# Side-chain edits in a minibinder against a DUF4375 protein

The starting design is a 69-residue helical minibinder that lays its second and third helices against a DUF4375 domain-containing protein from Actinomycetes. All structures and effects described here come from computation, not from experiment.

Target sequence: MPKPVDLSSPASRREALRMVDVGDPRPHHAMLRDIFDHERAWREGPDSGESDEYEQIYVTAFLLFLIGDPADSCRLYGAKFRTGDMDLGVGFDAQAIFGAGRHETLRWLAENGYTDECAHLSEWLLHAEDPRIEDWARQVRDYFYSPDGVLLLDQL

Starting design: SEEEKRLALVAEARSLLALLEEEAKNNPGMMVLHRQFAGKVEKYKESGGALKKIIKQIKYQIRLRYGVA

Here is the predicted structure of the unmutated complex.
Amino acid sequence: MPKPVDLSSPASRREALRMVDVGDPRPHHAMLRDIFDHERAWREGPDSGESDEYEQIYVTAFLLFLIGDPADSCRLYGAKFRTGDMDLGVGFDAQAIFGAGRHETLRWLAENGYTDECAHLSEWLLHAEDPRIEDWARQVRDYFYSPDGVLLLDQL
Amino acid sequence: SEEEKRLALVAEARSLLALLEEEAKNNPGMMVLHRQFAGKVEKYKESGGALKKIIKQIKYQIRLRYGVA
Repeated sequence: MPKPVDLSSPASRREALRMVDVGDPRPHHAMLRDIFDHERAWREGPDSGESDEYEQIYVTAFLLFLIGDPADSCRLYGAKFRTGDMDLGVGFDAQAIFGAGRHETLRWLAENGYTDECAHLSEWLLHAEDPRIEDWARQVRDYFYSPDGVLLLDQL
Repeated sequence: SEEEKRLALVAEARSLLALLEEEAKNNPGMMVLHRQFAGKVEKYKESGGALKKIIKQIKYQIRLRYGVA
């Protein structure tokens, strides 16, 4: 069902995101990874702050969180903690890393050789001032989606 | 002028920081965010492009928590 996305076009990305069912985003997993990776890389470039579509990275991170594949914890960790000169991780919500849940995310990272990331996130969970992941997810859902699951265009 | 636009962005960012600081009185997580964003505003205050990104980041966090939703 997913149509080819012109990653260089904010409107093409917006239309693609609009087609995702927030109740079941899994059919669009590969596309969401492509959009997320594009948005992260693009934001580190010059003049990226001019886009009206700046929040696409946040809704895309949320959709990856909902899919809950622990392999996505690495890309989401990177967006939060392995940022370039602008430190774009400030304001990126670390809760997005834990779509597979706290235990499964940490177990997957440890088992797949990401021991530094696992140790760091373990400390983050102990000391974070607002680690309430389920409350965060509800807030983000309500920010980006109507109760009926329609993506709110004026917030992208 | 470009300098006037940049100074307006600095003023906007600082106004948003003041709002974030007020919210932080009852929320330790928001105090951490305030400190981090204040540092970014000072580090990048000479760049209008960077300030636009920072302003969008601050606005997102405020709107998420003030219940724009």

Binder helix 2 runs along a target loop spanning D85 to D93, meeting it with Q36, F37, K40 and Y44. Helix 3 touches the same loop and also the target's helices: K53, K56 and Q57 gather around target Y54, while Y60, R63 and L64 lie against target Y143.

Each mutant is made from the template, meaning the best design so far. Target residues are always labelled as such, and all others belong to the binder.

## R63N

Benchmarked against the template, the R63N mutant ranks about equally for predicted binding. R63, on helix 3, forms a salt bridge with target E55 and a hydrogen bond to target Y143. The shorter asparagine loses both but still rests against that tyrosine, while Q57 and Q61 give up some packing. The arginine's polar links seem to add little net benefit, and the starting design remains the template.

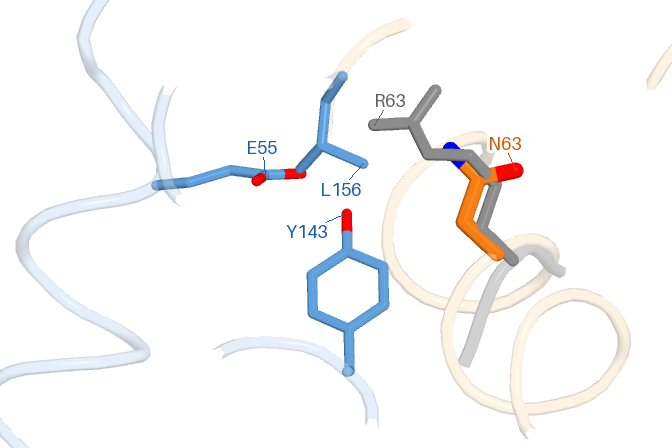
R63N is shown near target E55 and Y143, with the old side chain in gray, the new one in orange and target residues in blue. Each close-up shows one of several predicted models, with close polar atoms joined by dashes; only those that persist from model to model count as bonds in the text.

## K40L

With the template as the baseline, K40L greatly raises predicted affinity. The lysine, on helix 2, hydrogen bonds to the backbone of target D87 and leans on target V90. Leucine keeps only the valine contact, but L33 now meets target V90 too, and Q57 gains packing and a backbone hydrogen bond at target G91.

A nonpolar side chain probably suits this patch because it can be buried without stripping water from a charge, letting both helices settle against the loop. K40L is carried forward.

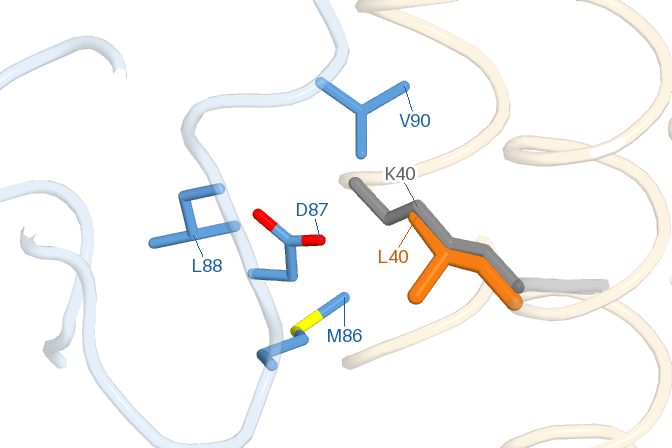
K40L is shown beside target M86, D87, L88 and V90.

## Y60K

What Y60K produces is much weaker predicted binding. Y60 reaches from helix 3 into a largely aromatic site formed by target E55, Y58, Y143 and F144. The mutant cannot be placed reliably on the target, so its contacts are unknown. The likely explanation is that a flexible, charged chain cannot replace a broad ring among other rings, even with a glutamate nearby. Y60 stays.

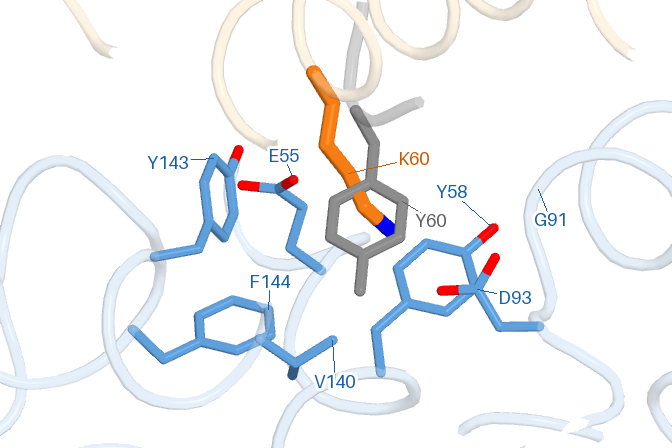
Y60K is shown with target residues including E55, Y58, Y143 and F144.

## L33S

By the model's reckoning, the L33S mutant is a weaker binder than the template. L33, on helix 2, sits against target V90, which the small, polar serine only grazes. Reduced cover for that hydrophobic side chain plausibly accounts for the drop, and the leucine is retained.

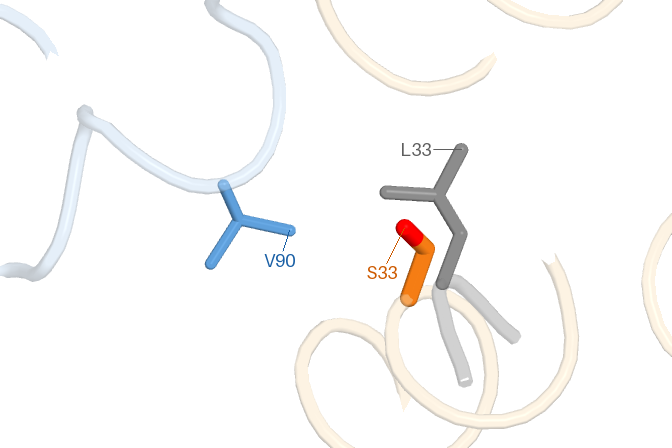
L33S is shown next to target V90.

## R65N

Set against the template, R65N ranks lower for predicted binding. R65, on helix 3, makes only glancing contact with target D93 and Q139. Asparagine brushes just the glutamine, and a new hydrogen bond from Y60 to target D93 does not make up the difference. The arginine's charge may matter near the aspartate even without a steady contact. The edit is dropped.

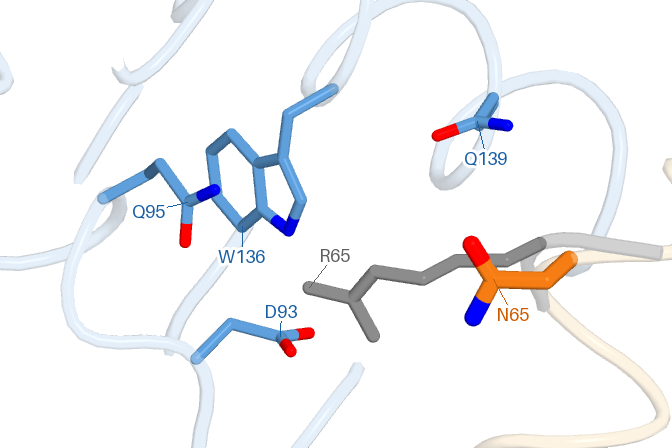
R65N is shown with target D93, Q95, W136 and Q139.

## R65E

Relative to the template, R65E sharply lowers computed affinity. Glutamate also skims target Q139 and loses the arginine's light touch on target D93, while P28 comes away from target E129. Removing the positive charge hurts and reversing it hurts more, which suggests repulsion from target D93. The template keeps R65.

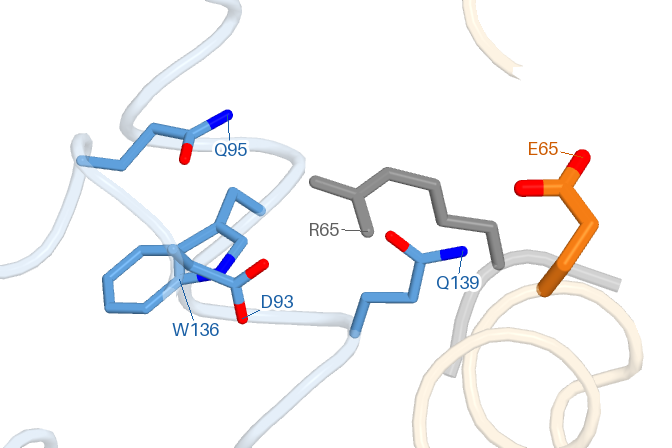
R65E is shown with target D93, Q95, W136 and Q139.

## G49E

G49E results in tighter modelled binding. The glycine, early in helix 3, has no lasting contact with the target, whereas glutamate lies against target P46. The contact between P28 and target E129 is lost here too, so it appears dispensable.

The gain could come from the added packing, or from a steadier helix, since glutamate favors helices far more than glycine does. The template now carries K40L+G49E.

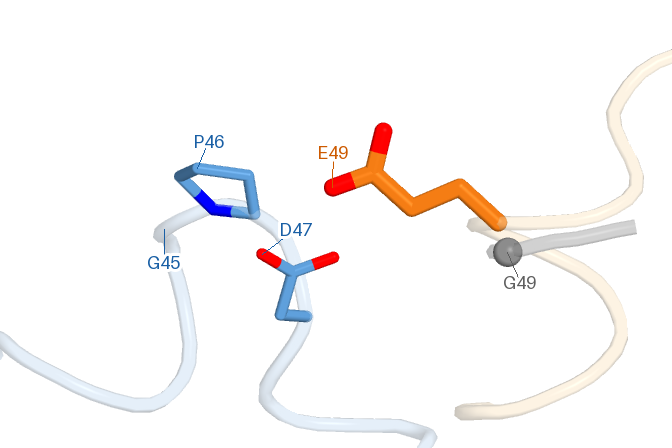
G49E is shown alongside target G45, P46 and D47.

## L33K

The model rates the L33K mutant about as good a binder as the template. In this background L33 only brushes target V90. Lysine hydrogen bonds to that residue's backbone and forms a salt bridge with target D93, but also approaches the positive charge of target K80. Elsewhere, K53 bonds to target S48 and I54 meets target M86.

Attraction and repulsion may roughly cancel. Taken with L33S, this suggests that reach matters more here than strict hydrophobicity. L33 stays.

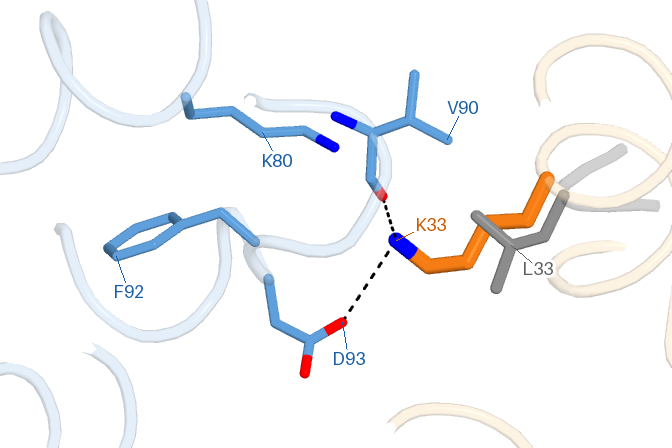
L33K is shown among target K80, V90, F92 and D93.

## R63P

Compared with the template, R63P ranks far lower for predicted binding. The arginine pairs with target E55 and rests on target Y143, while the mutant yields no trustworthy bound arrangement. Since asparagine is tolerated without the salt bridge, the backbone is the likelier problem: proline lacks an amide hydrogen and probably distorts helix 3 between Y60 and L64. The edit is not kept.

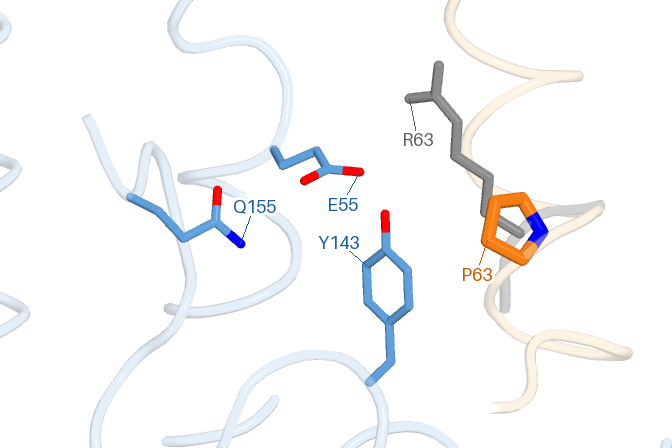
R63P is shown with target E55, Y143 and Q155.

## I58M

I58M keeps predicted affinity near the template's baseline. Although it sits on helix 3, neither isoleucine nor methionine engages the target consistently. K53 loses its packing against target Y54 at no evident cost. This looks like a conservative hydrophobic swap outside the interface, and the template is unchanged.

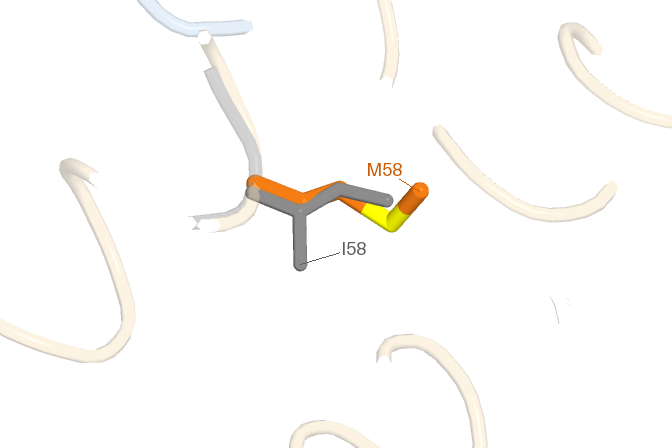
I58M is shown with no target residue close enough to draw.

## K53V

What K53V produces is much weaker computed binding. From helix 3, K53 hydrogen bonds to the backbone of target R43 and G45 and lies along target Y54. Valine touches target S48, Y54 and L88 but cannot make those bonds. K52 and K56 lose packing with target E50 and G49 respectively, and binder E49 ends up near the like charge of target E50.

A new bond from Q57 to the backbone of target L88 does not compensate. The lysine's amino group probably pins this end of the interface, and valine is also a poorer helix former. K53 is retained.

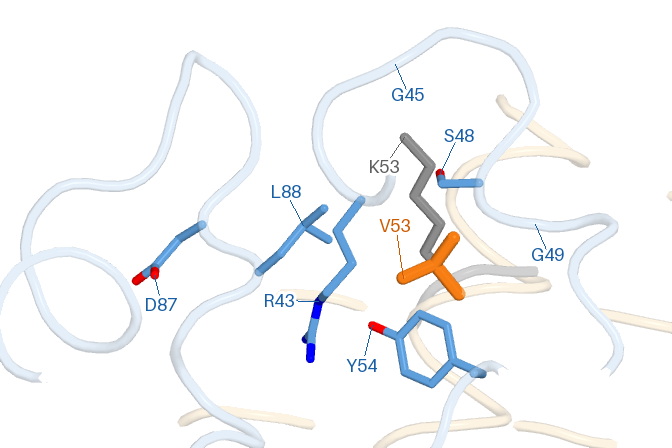
K53V is shown with target residues including R43, G45, S48, Y54 and L88.

## N27L

By the model's reckoning, N27L binds about as well as the template. N27 sits in a binder loop with no persistent target contact, and leucine merely grazes target D130. I54 gains contact with target M86 as L40 loses it with target D87. The added nonpolar surface seems to find little to cover, and the edit is left out.

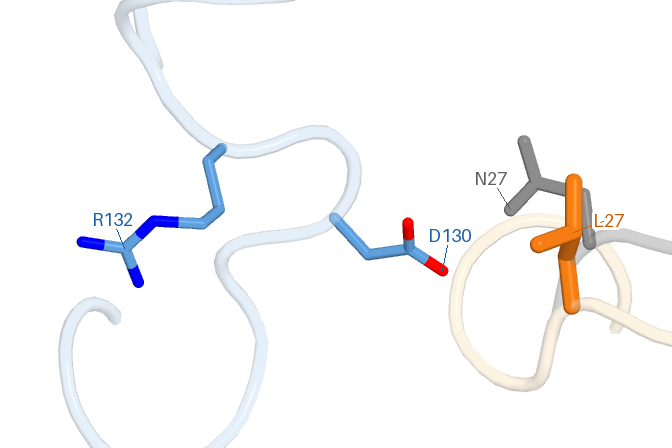
N27L is shown near target D130 and R132.

## R65K

Benchmarked against the template, R65K ranks roughly level for predicted binding. Where arginine only skims target D93 and Q139, lysine forms a salt bridge with the aspartate and touches target P131. Alongside the asparagine and glutamate results, this points to positive charge as what counts, with either basic residue able to supply it. R65 stays.

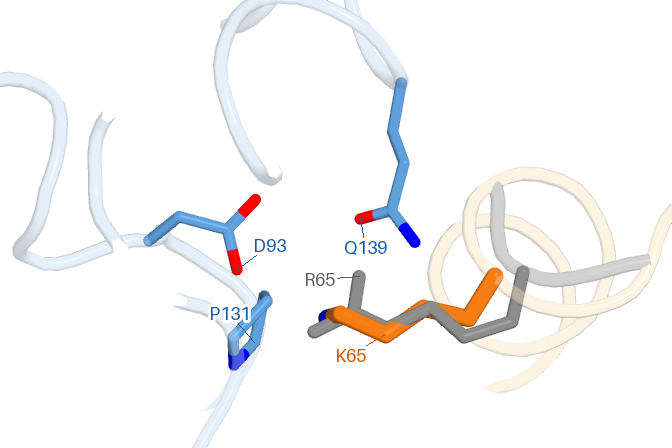
R65K is shown with target D93, P131 and Q139.

## V68L

With the template as the baseline, V68L leaves expected affinity about the same. Neither side chain holds a contact with the target from this spot in the C-terminal tail, so the extra carbon presumably has little to do. K53 picks up a hydrogen bond to target S48 without a clear benefit, and the edit is not carried forward.

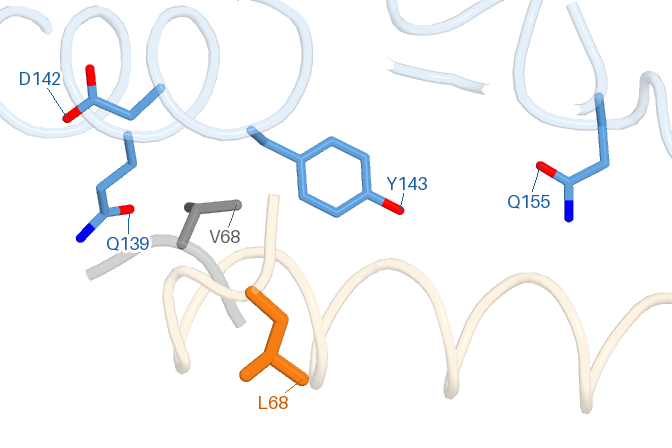
V68L is shown with target Q139, D142, Y143 and Q155.

## L40V

L40V gives essentially unaltered predicted binding. In the current template L40 touches both target D87 and V90, while the shorter valine reaches only the aspartate. Its neighbors may compensate: K43 forms a salt bridge with target D87, and Y44 hydrogen bonds to that residue and presses against target D85. Either aliphatic side chain appears to serve, and L40 stays.

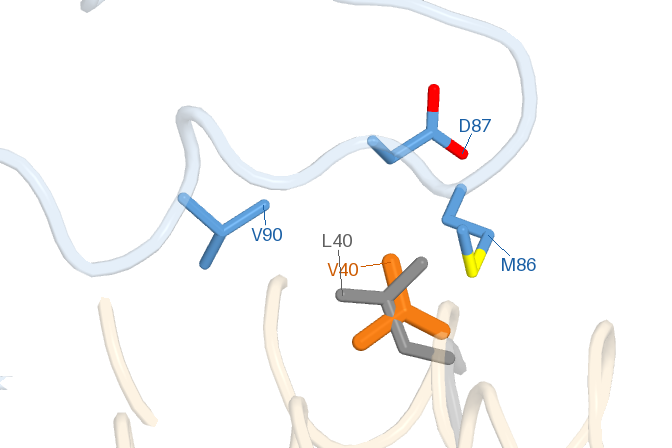
L40V is shown beside target M86, D87 and V90.

## N27D

The model makes the N27D mutant a stronger binder than the template. Neither asparagine nor aspartate has a stable target contact from this loop, so direct contacts do not explain the result. Farther off, R65 gains a hydrogen bond to target Q139 and Q36 leaves target V90. Longer-range attraction to target R132 or a shift in the binder loop is possible, but both are conjecture. N27D joins the template.

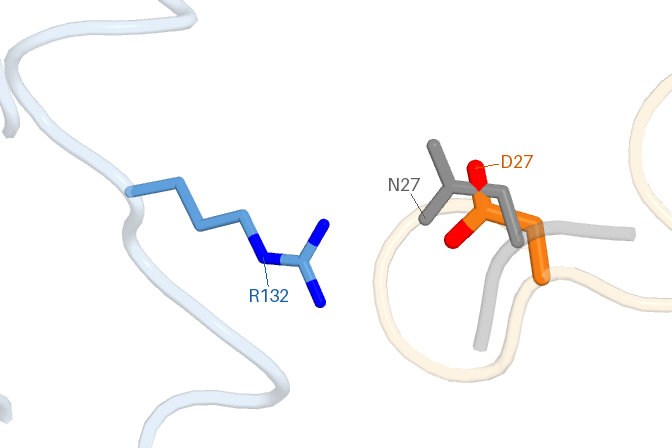
N27D is shown with target R132.

## F37R

Against the template, F37R ranks far lower for predicted binding. The F37 ring, on helix 2, covers target V90 and G91, and arginine keeps only the valine contact. L33 parts from target V90, and K52 from target G49. Y44 trades its backbone hydrogen bond at target D85 for other contacts with that residue, which also gains a salt bridge from K43.

Glycine leaves the target backbone open to a flat ring, and a flexible, charged group probably fits that surface poorly. F37 is retained.

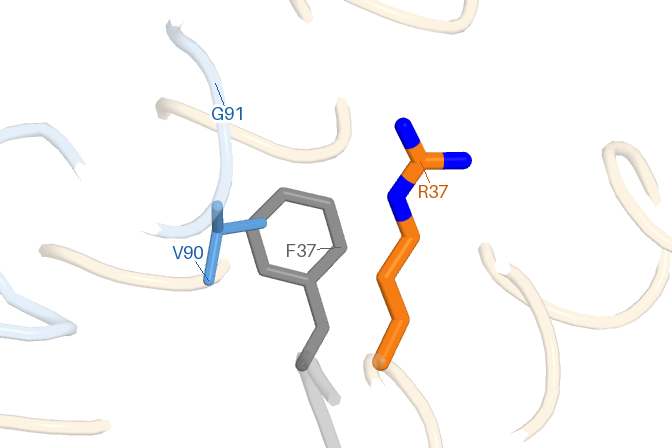
F37R is shown next to target V90 and G91.

## The resulting design

The best design overall is N27D+K40L+G49E. It ranks far above the start for predicted binding, and its interface is modelled with confidence.

Final sequence: SEEEKRLALVAEARSLLALLEEEAKNDPGMMVLHRQFAGLVEKYKESGEALKKIIKQIKYQIRLRYGVA

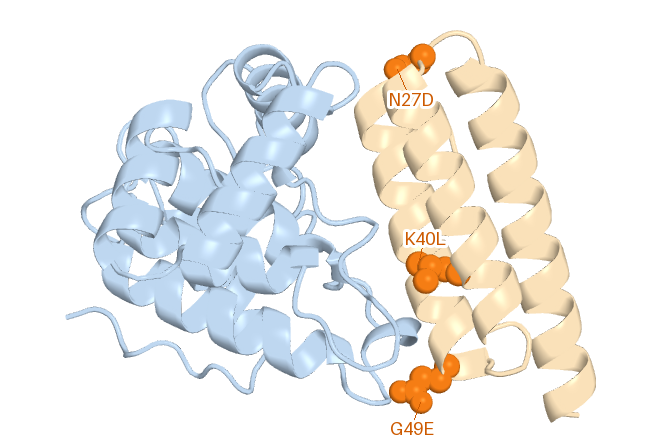
The whole final complex is shown with the target in pale blue, the binder in pale orange and the side chains that differ from the start as orange spheres.

## What this target wants from a binder

On helix 2, the predictions favor nonpolar cover for the target loop around V90 and G91. That means a ring at F37, leucine or valine at position 40, and a side chain with some reach, leucine or lysine, at position 33.

On helix 3, they favor Y60 in the target's aromatic site, K53 bonding to the backbone of target R43 and G45, and a positive charge at position 65 near target D93. Acidic residues are preferred at the peripheral positions 27 and 49, for less certain reasons. Y44, K56, Q57, Q61 and L64 also line the modelled interface, though no mutant tests them, while positions 58 and 68 tolerate conservative swaps.

The predictions argue against replacing the rings at 37 and 60 with charged chains, shortening 33 or 53, placing an acid at 65, or putting proline into helix 3, even at a position that can spare its salt bridge.